# Fitting an antibody Fv to a helical face of VapC

This site on the bacterial ribonuclease VapC posed a problem of mixed chemistry. Its helices presented leucines and aromatic rings beside arginines, lysines and acidic residues, so a binder had to cover nonpolar surface without burying unpaired charges.

Target sequence: MRFLLDTCVLSELLRAVPAQPVVDWIAAQEEVDLCISVLTVGEIHKGAEKVSDPARRTKIRKWLERDLTERFYGRILPIDIQVARVWGTVQAKAEANGRPMPAIDGLIAATAIAHDLTVVTRNTRDMEISGVSLLNPWTS

Starting Fv: VH: QVQLVQSGAEVKKPGASVKVSCKAFGYTFTSLLIHWVRQAPGQGLEWVGWIRPYSGKTKYAQKFQGRVTMTRDTSISTAYMELSRLRSDDTAVYYCARGGPLLMIGALAVWGQGTMVTVSS VL: DIQMTQSPSSVSASVGDRVTIACRASQDVLYVLNWYQQRPGKAPQLLIYAAAFLQSGVPSRFSGSGSGTDFTLTINSLQPEDFATYYCQQSLDYPYTFGGGTKLEIK

In silico complex, binder last:
């Protein structure tokens, strides 16, 4: 595992016409190098729950749960004690510098740091203060 | 480079069982599902089920529930499909296929060469 | 089960022609629709996934479109190697199901 995919990467790939640099970057990677956080699962599920049509919402929810479970089995990283300790350290540092991270972003960064991963995201600025390794596939 | 290589053709009598093997090359065997699909002569494609090599968990099409068993041996990167109580209408080419990477939702990206199973009296 | 209906069941065409193959799902499958090519005596090969994305190595003369229940595969400027049977497949819900196939023959 080398890369922790942020929610915006998965959301981009689910669009009707995803950005070509993101598609190209994903296609160049080995599947075993890609992982996601349990928080990313939660954020994608939240987005699916906001779909207004009930029948379509149900189909998206069932498909998304199945796809994430089948694709990322063994590569969905939990928020465990190791990650929580790292989060406390990086968030305290961010707060001491007057730049607190949003809670989800801080936990994503902490997960990546705890597992020596690069966060793949469009919004690198939100996590910069954590010192996590970052990659933006939209600009590469 | 990514390749699935299947066992050879089988001829069976009605009521027997057949076990087809599918050996994976060129990727981490435990990272992706192995699906099984069959095709009767001159007919279309029919999904049989999948196995998750990491855990051994399976999902079967309801039509095959109770007659199909999918297993794997991760030490030799090999998946197996066993079909029991064979009937003449089980005569088909049986394919193993691997799921695709991210974005390829349930698409069958890599296929084995197929194994012909003939059930005749 | 989600039934997949392909039309036409066969088509005769010449090298250089444009061919469109239709696939209809009995239920909304979102964009979770894949296309396969099968040459005689060979295993199927993935052409298009998620309705419109070309598999690596597939020529740009192939394209897919559609969402929900109605999908199309288009082959522009047919080449000799394109004469095969084409299958659509939904992978939204179990069991995964395939269309009946469209055989593309040389005229």
């Amino acid at each position: 595992m080398r890369f922790l995919l942020d929610t915006c990467v998965l959301s981009e790939l689910l669009r009707a016409v995803p950005a070509q640099p993101v598609v190209d970057w994903i296609a160049a990677q080995e599947e075993v190098d890609l992982c996601i956080s349990v928080l990313t699962v939660g954020e994608i599920h939240k987005g699916a729950e906001k779909v207004s049509d009930p029948a379509r919402r149900t189909k998206i929810r069932k498909w998304l749960e199945r796809d994430l479970t089948e694709r990322f089995y063994g590569r969905i990283l939990p928020i465990d004690i190791q990650v929580a300790r790292v989060w406390g350290t990086v968030q305290a540092k961010a707060e001491a510098n007057g730049r607190p991270m949003p809670a989800i972003d801080g936990l994503i960064a902490a997960t990546a740091i705890a597992h020596d991963l690069t966060v793949v995201t469009r919004n690198t600025r939100d996590m910069e203060i954590s010192g996590v390794s970052l990659l933006n596939p939209w600009t590469s | 480079q990514v390749q699935l290589v299947q066992s050879g053709a089988e001829v069976k009598k009605p009521g027997a069982s057949v076990k087809v093997s599918c050996k994976a090359f060129g990727y981490t065997f435990t990272s992706l599902l192995i699906h099984w699909v069959r095709q009767a002569p001159g007919q279309g494609l029919e999904w049989v089920g999948w196995i998750r090599p990491y855990s051994g968990k399976t999902k079967y099409a309801q039509k095959f529930q109770g007659r199909v068993t999918m297993t794997r041996d991760t030490s030799i990167s090999t998946a197996y499909m066993e079909l029991s109580r064979l009937r003449s209408d089980d005569t088909a080419v049986y394919y193993c296929a691997r799921g695709g990477p991210l974005l390829m939702i349930g698409a069958l990206a890599v296929w084995g060469q197929g194994t012909m199973v003939t059930v005749s009296s | 089960d989600i039934q997949m209906t392909q039309s036409p069941s066969s088509v005769s065409a010449s090298v250089g022609d444009r061919v469109t193959i239709a696939c209809r799902a009995s239920q909304d499958v979102l964009y979770v629709l894949n296309w396969y090519q099968q040459r005689p005596g060979k295993a199927p090969q993935l052409l298009i996934y998620a309705a419109a994305f070309l598999q690596s190595g597939v020529p740009s003369r192939f394209s897919g479109s559609g969402s929900g229940t109605d999908f199309t595969l288009t082959i522009n400027s047919l080449q000799p190697e394109d004469f095969a049977t084409y299958y659509c497949q939904q992978s939204l819900d179990y069991p995964y199901t395939f269309g009946g196939g469209t055989k593309l023959e040389i005229k």

Every structure and binding outcome here was predicted, and none was measured. Binder residues carry a VH or VL label, and numbering runs sequentially along each chain, with no antibody scheme applied. Each design was built on the running best and compared with it.

## CDR-H3 and its flanking loops

For binding to the target, VH L102V with VL D93T was predicted to be harmful. VH L102 had nestled among target L10, L13, I26, R71 and F72, while VL D93 in CDR-L3 had formed a salt bridge with target R66. Valine has less reach and threonine lacks the charge, but the variant could not be placed reliably, so either might have been responsible. The start remained the running best.

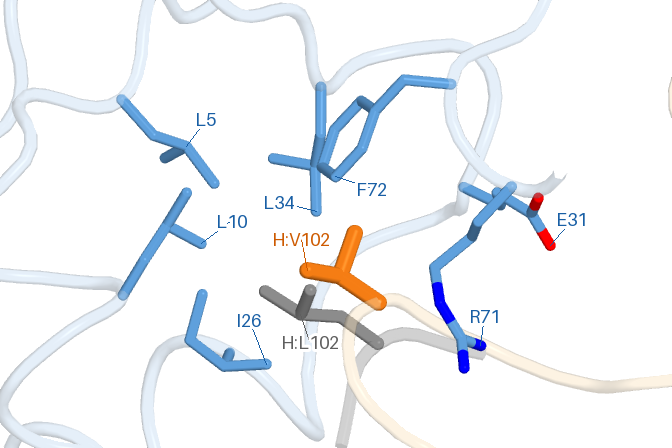
VH L102V near target L10, I26, R71 and F72, with the old side chain gray, the new one orange and target residues blue. Throughout, dashed lines are the polar contacts of just the one model drawn; the text counts only contacts that most of the models share.

Owing to VH Y54L, the modelled complex strengthened. Both side chains at this CDR-H2 position lay against Y73 in a target loop, so the contacts did not explain the gain. This design became the running best.

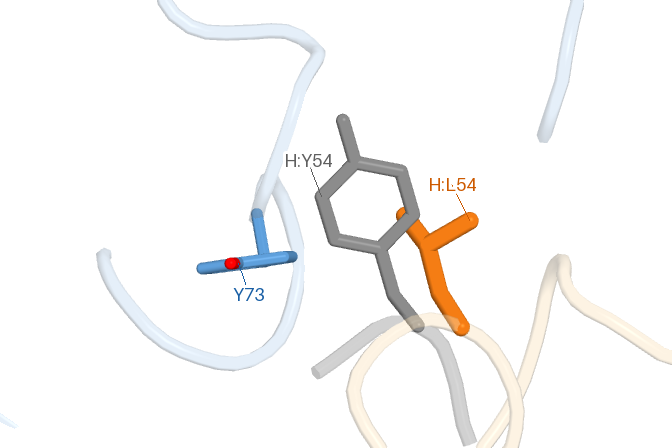
VH Y54L beside target Y73.

Swapping in VH R52Y and VL D28S gave a far weaker predicted binder. VH R52 had rested against target E70 and Y73, and VL D28 in CDR-L1 had paired with target R56 and made a backbone hydrogen bond to K59. No dependable binding geometry emerged. Each substitution removed a charge complementary to its surroundings, plausibly a cost in both places.

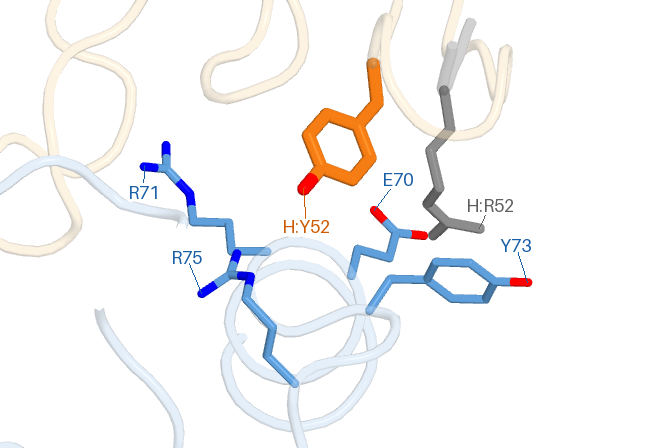
VH R52Y with target E70, R71, Y73 and R75.

VH I105L was favorable for computed binding and was carried forward. The CDR-H3 isoleucine had leaned on target W63, whereas leucine only grazed W63 and R71. Elsewhere, VL S91 gained a backbone hydrogen bond to target R66, while VH R52 left target E70 and VH L103 left target L13. The altered branching may have let neighboring loops settle differently.

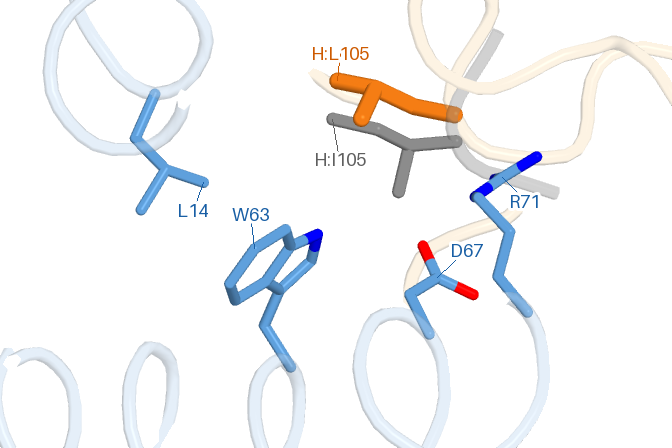
VH I105L among target L14, W63, D67 and R71.

## The hydrophobic pocket and the Y73 loop

In the computational screen, VH S55T with VH L102H was predicted to weaken binding. Threonine kept serine's contact with target Y73. Histidine, however, gave up target L10, L13 and F72 and lay against I26 and A27, its backbone hydrogen bond switching from E31 to R71. A polar ring probably suited this pocket poorly, though neither substitution was tested alone.

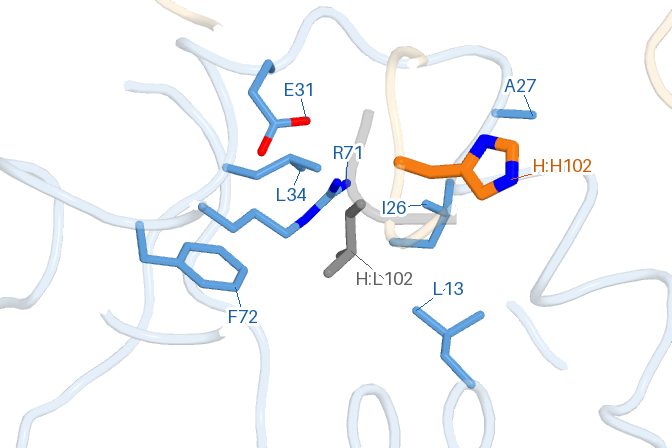
VH L102H with target L13, I26, A27, R71 and F72.

For predicted binding, VH S55R was very harmful. Arginine retained the contact with target Y73 and added a hydrogen bond to it, but VH L102 lost target I26 and VL S91 lost its bond to target R66. Accommodating the long side chain in CDR-H2 may have shifted the whole Fv.

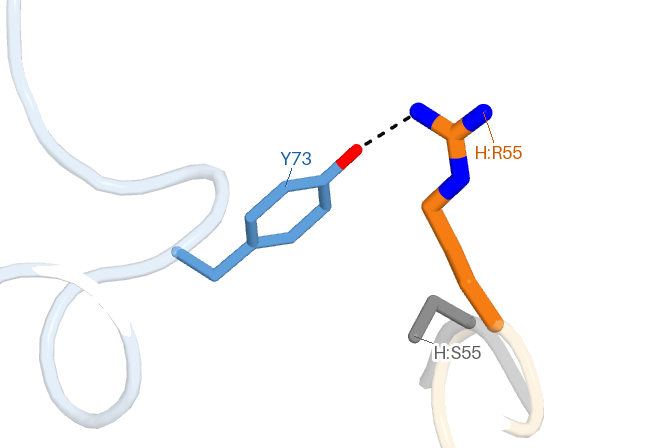
VH S55R beside target Y73.

With VH R52K and VH S55M, the modelled complex weakened sharply. Both original residues had touched target Y73, and the variant's placement was too uncertain to assign contacts. Losing the flat guanidinium group or enlarging the serine could each have hurt; the latter would agree with VH S55R.

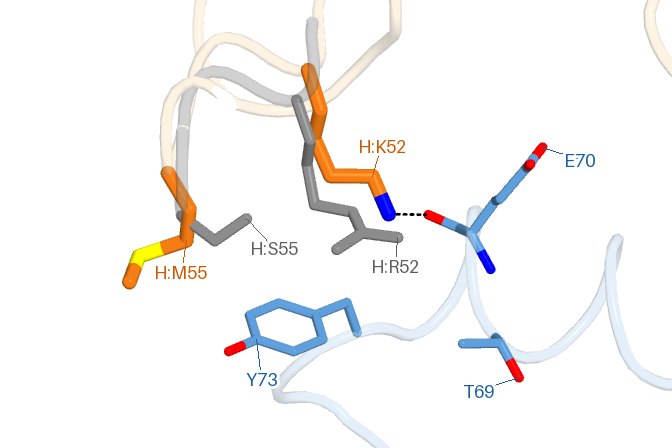
VH R52K and VH S55M near target T69, E70 and Y73.

## The CDR3 loops along the helices

Introducing VL L92T and VL Y94F left a weaker predicted binder. Threonine kept the backbone hydrogen bond to target R66 but lost leucine's contact with K59. Phenylalanine still lay against target R66 but lacked the hydroxyl that had bonded to E70. New salt bridges from VH R52 and VH K57 to target E70 apparently did not compensate.

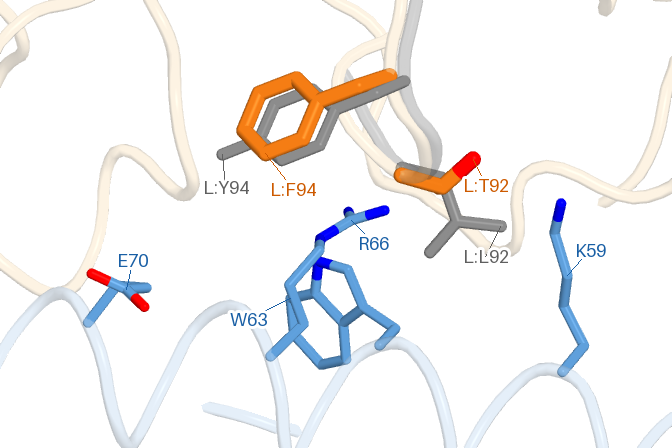
VL L92T and VL Y94F with target K59, W63, R66 and E70.

VH L102I was unfavorable for computed binding. Isoleucine retained target R71 and F72 but lost L10, L13, I26 and the backbone hydrogen bond to E31. Since the isomers are similarly hydrophobic, shape was the likely cause, with branching next to the backbone hindering entry into the pocket.

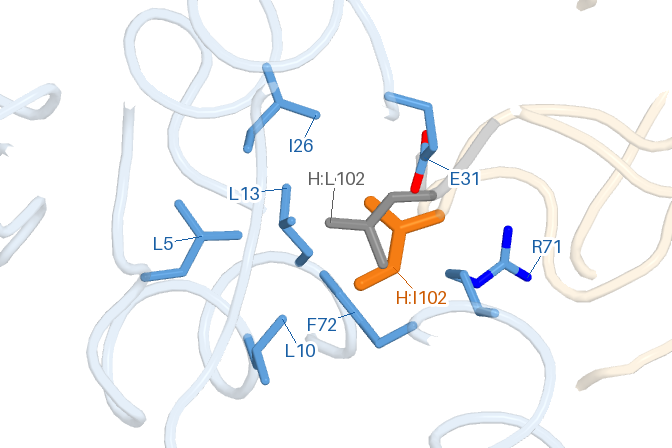
VH L102I among target L10, L13, I26, E31, R71 and F72.

VH P101E was predicted to weaken binding greatly. Glutamate preserved the backbone hydrogen bond to target R71 but lost proline's contact with E31, and neighboring VH L102 lost its bond to that same residue. Placing an acid near target E31 while removing proline's backbone restraint probably unsettled CDR-H3.

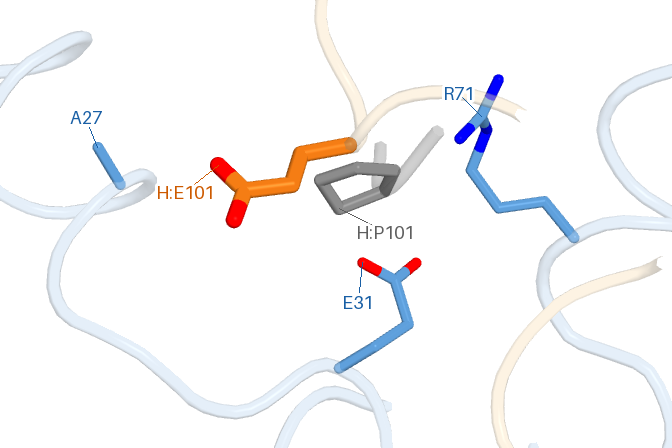
VH P101E near target A27, E31 and R71.

For modelled binding, VH L54D with VH L102I was severely harmful. Isoleucine again held only target R71 and F72. Aspartate scarcely reached target Y73, which leucine had covered, and VH S55 lost that ring too. Because VH L102I alone had cost less, the aspartate probably added a penalty by offering charge to an aromatic surface.

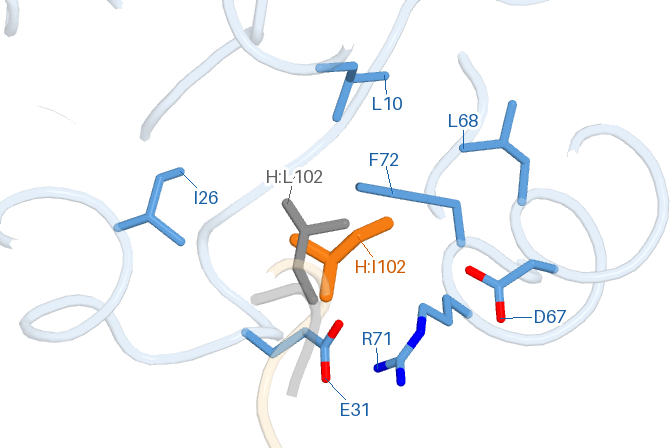
VH L102I, from the paired design, with target L10, I26, R71 and F72.

Owing to VL L92Q, the predicted complex weakened markedly. Glutamine kept the backbone hydrogen bond to target R66 but, like threonine, lost K59. In CDR-L1, hydrogen bonds from VL Q27 to target K59 and from VL Y31 to the target L14 backbone also disappeared. Leucine's nonpolar surface may have helped seat VL against the helix.

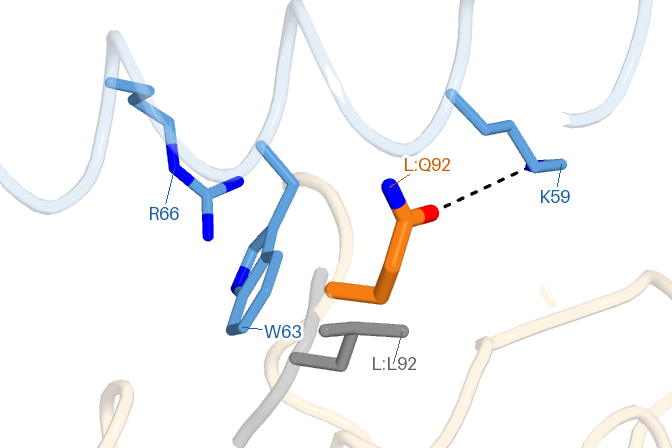
VL L92Q with target K59, W63 and R66.

## The V23 helix and the charged rim

Swapping in VH L103F and VL F53R produced a stronger predicted binder, which became the running best. VH L103 had contacted target V23 and A27, and phenylalanine extended this to L13 and I26, although VH L102 relinquished target I26, F72 and its bond to E31. In CDR-L2, arginine kept target P18 but lost V23. The larger CDR-H3 ring plausibly covered the hydrophobic patch better, but its contribution could not be separated from the arginine's.

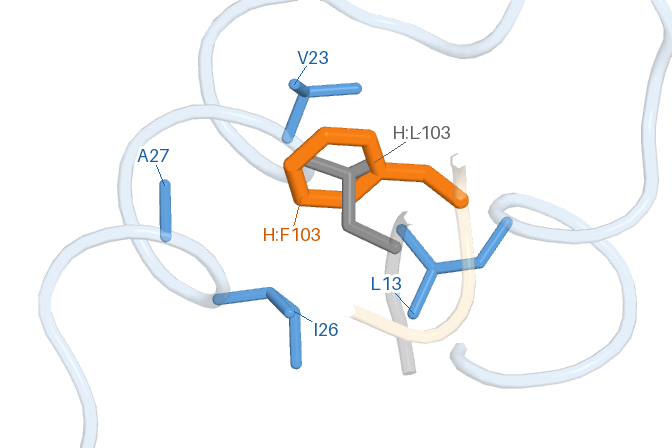
VH L103F with target L13, V23, I26 and A27.

VH G99P with VL D93E was favorable for computed binding, and both were kept. Neither glycine nor proline contacted the target consistently, though proline may have stiffened the base of CDR-H3. Glutamate traded aspartate's salt bridges with target K62 and R66 for one with K59. Meanwhile VH R52 and VH K57 paired with target E70, and VH P101 lost its bond to target R71. Either substitution could have driven the gain.

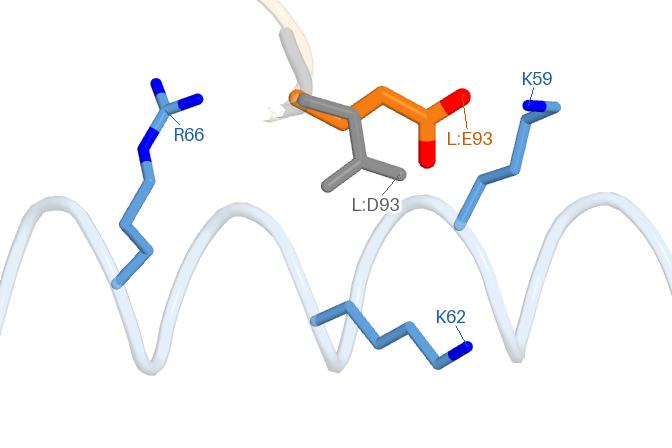
VL D93E near target K59, K62 and R66.

## The assembled interface

The best design overall carried VH Y54L, G99P, L103F and I105L together with VL F53R and D93E. It was predicted to bind far better than the start, and its interface was modelled with confidence.

Final Fv: VH: QVQLVQSGAEVKKPGASVKVSCKAFGYTFTSLLIHWVRQAPGQGLEWVGWIRPLSGKTKYAQKFQGRVTMTRDTSISTAYMELSRLRSDDTAVYYCARPGPLFMLGALAVWGQGTMVTVSS VL: DIQMTQSPSSVSASVGDRVTIACRASQDVLYVLNWYQQRPGKAPQLLIYAAARLQSGVPSRFSGSGSGTDFTLTINSLQPEDFATYYCQQSLEYPYTFGGGTKLEIK

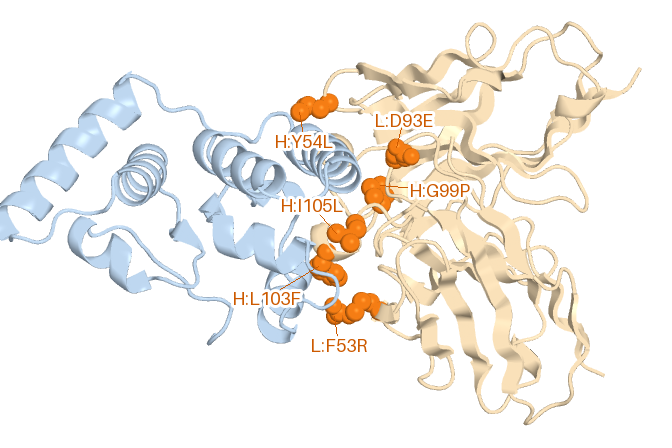
The final complex, with the target pale blue, the binder pale orange and side chains that differ from the start as orange spheres.

The predictions favored a carefully shaped hydrophobic CDR-H3: leucine at VH 102 against target L13, R71 and F72, leucine at VH 105 against target L14 and W63, and proline at VH 101. Around target Y73, they favored arginine at VH 52, leucine at VH 54 and a small serine at VH 55. Phenylalanine at VH 103, proline at VH 99, arginine at VL 53 and glutamate at VL 93 were supported only as members of pairs.

Complementary charges framed this core, with VH R52 and VH K57 facing target E70, and VL D28 and VL E93 facing target R56 and K59. The predictions argued against beta-branched or polar residues at VH 102, acids at VH 54 or VH 101, long side chains at VH 55, and polar replacements for VL L92.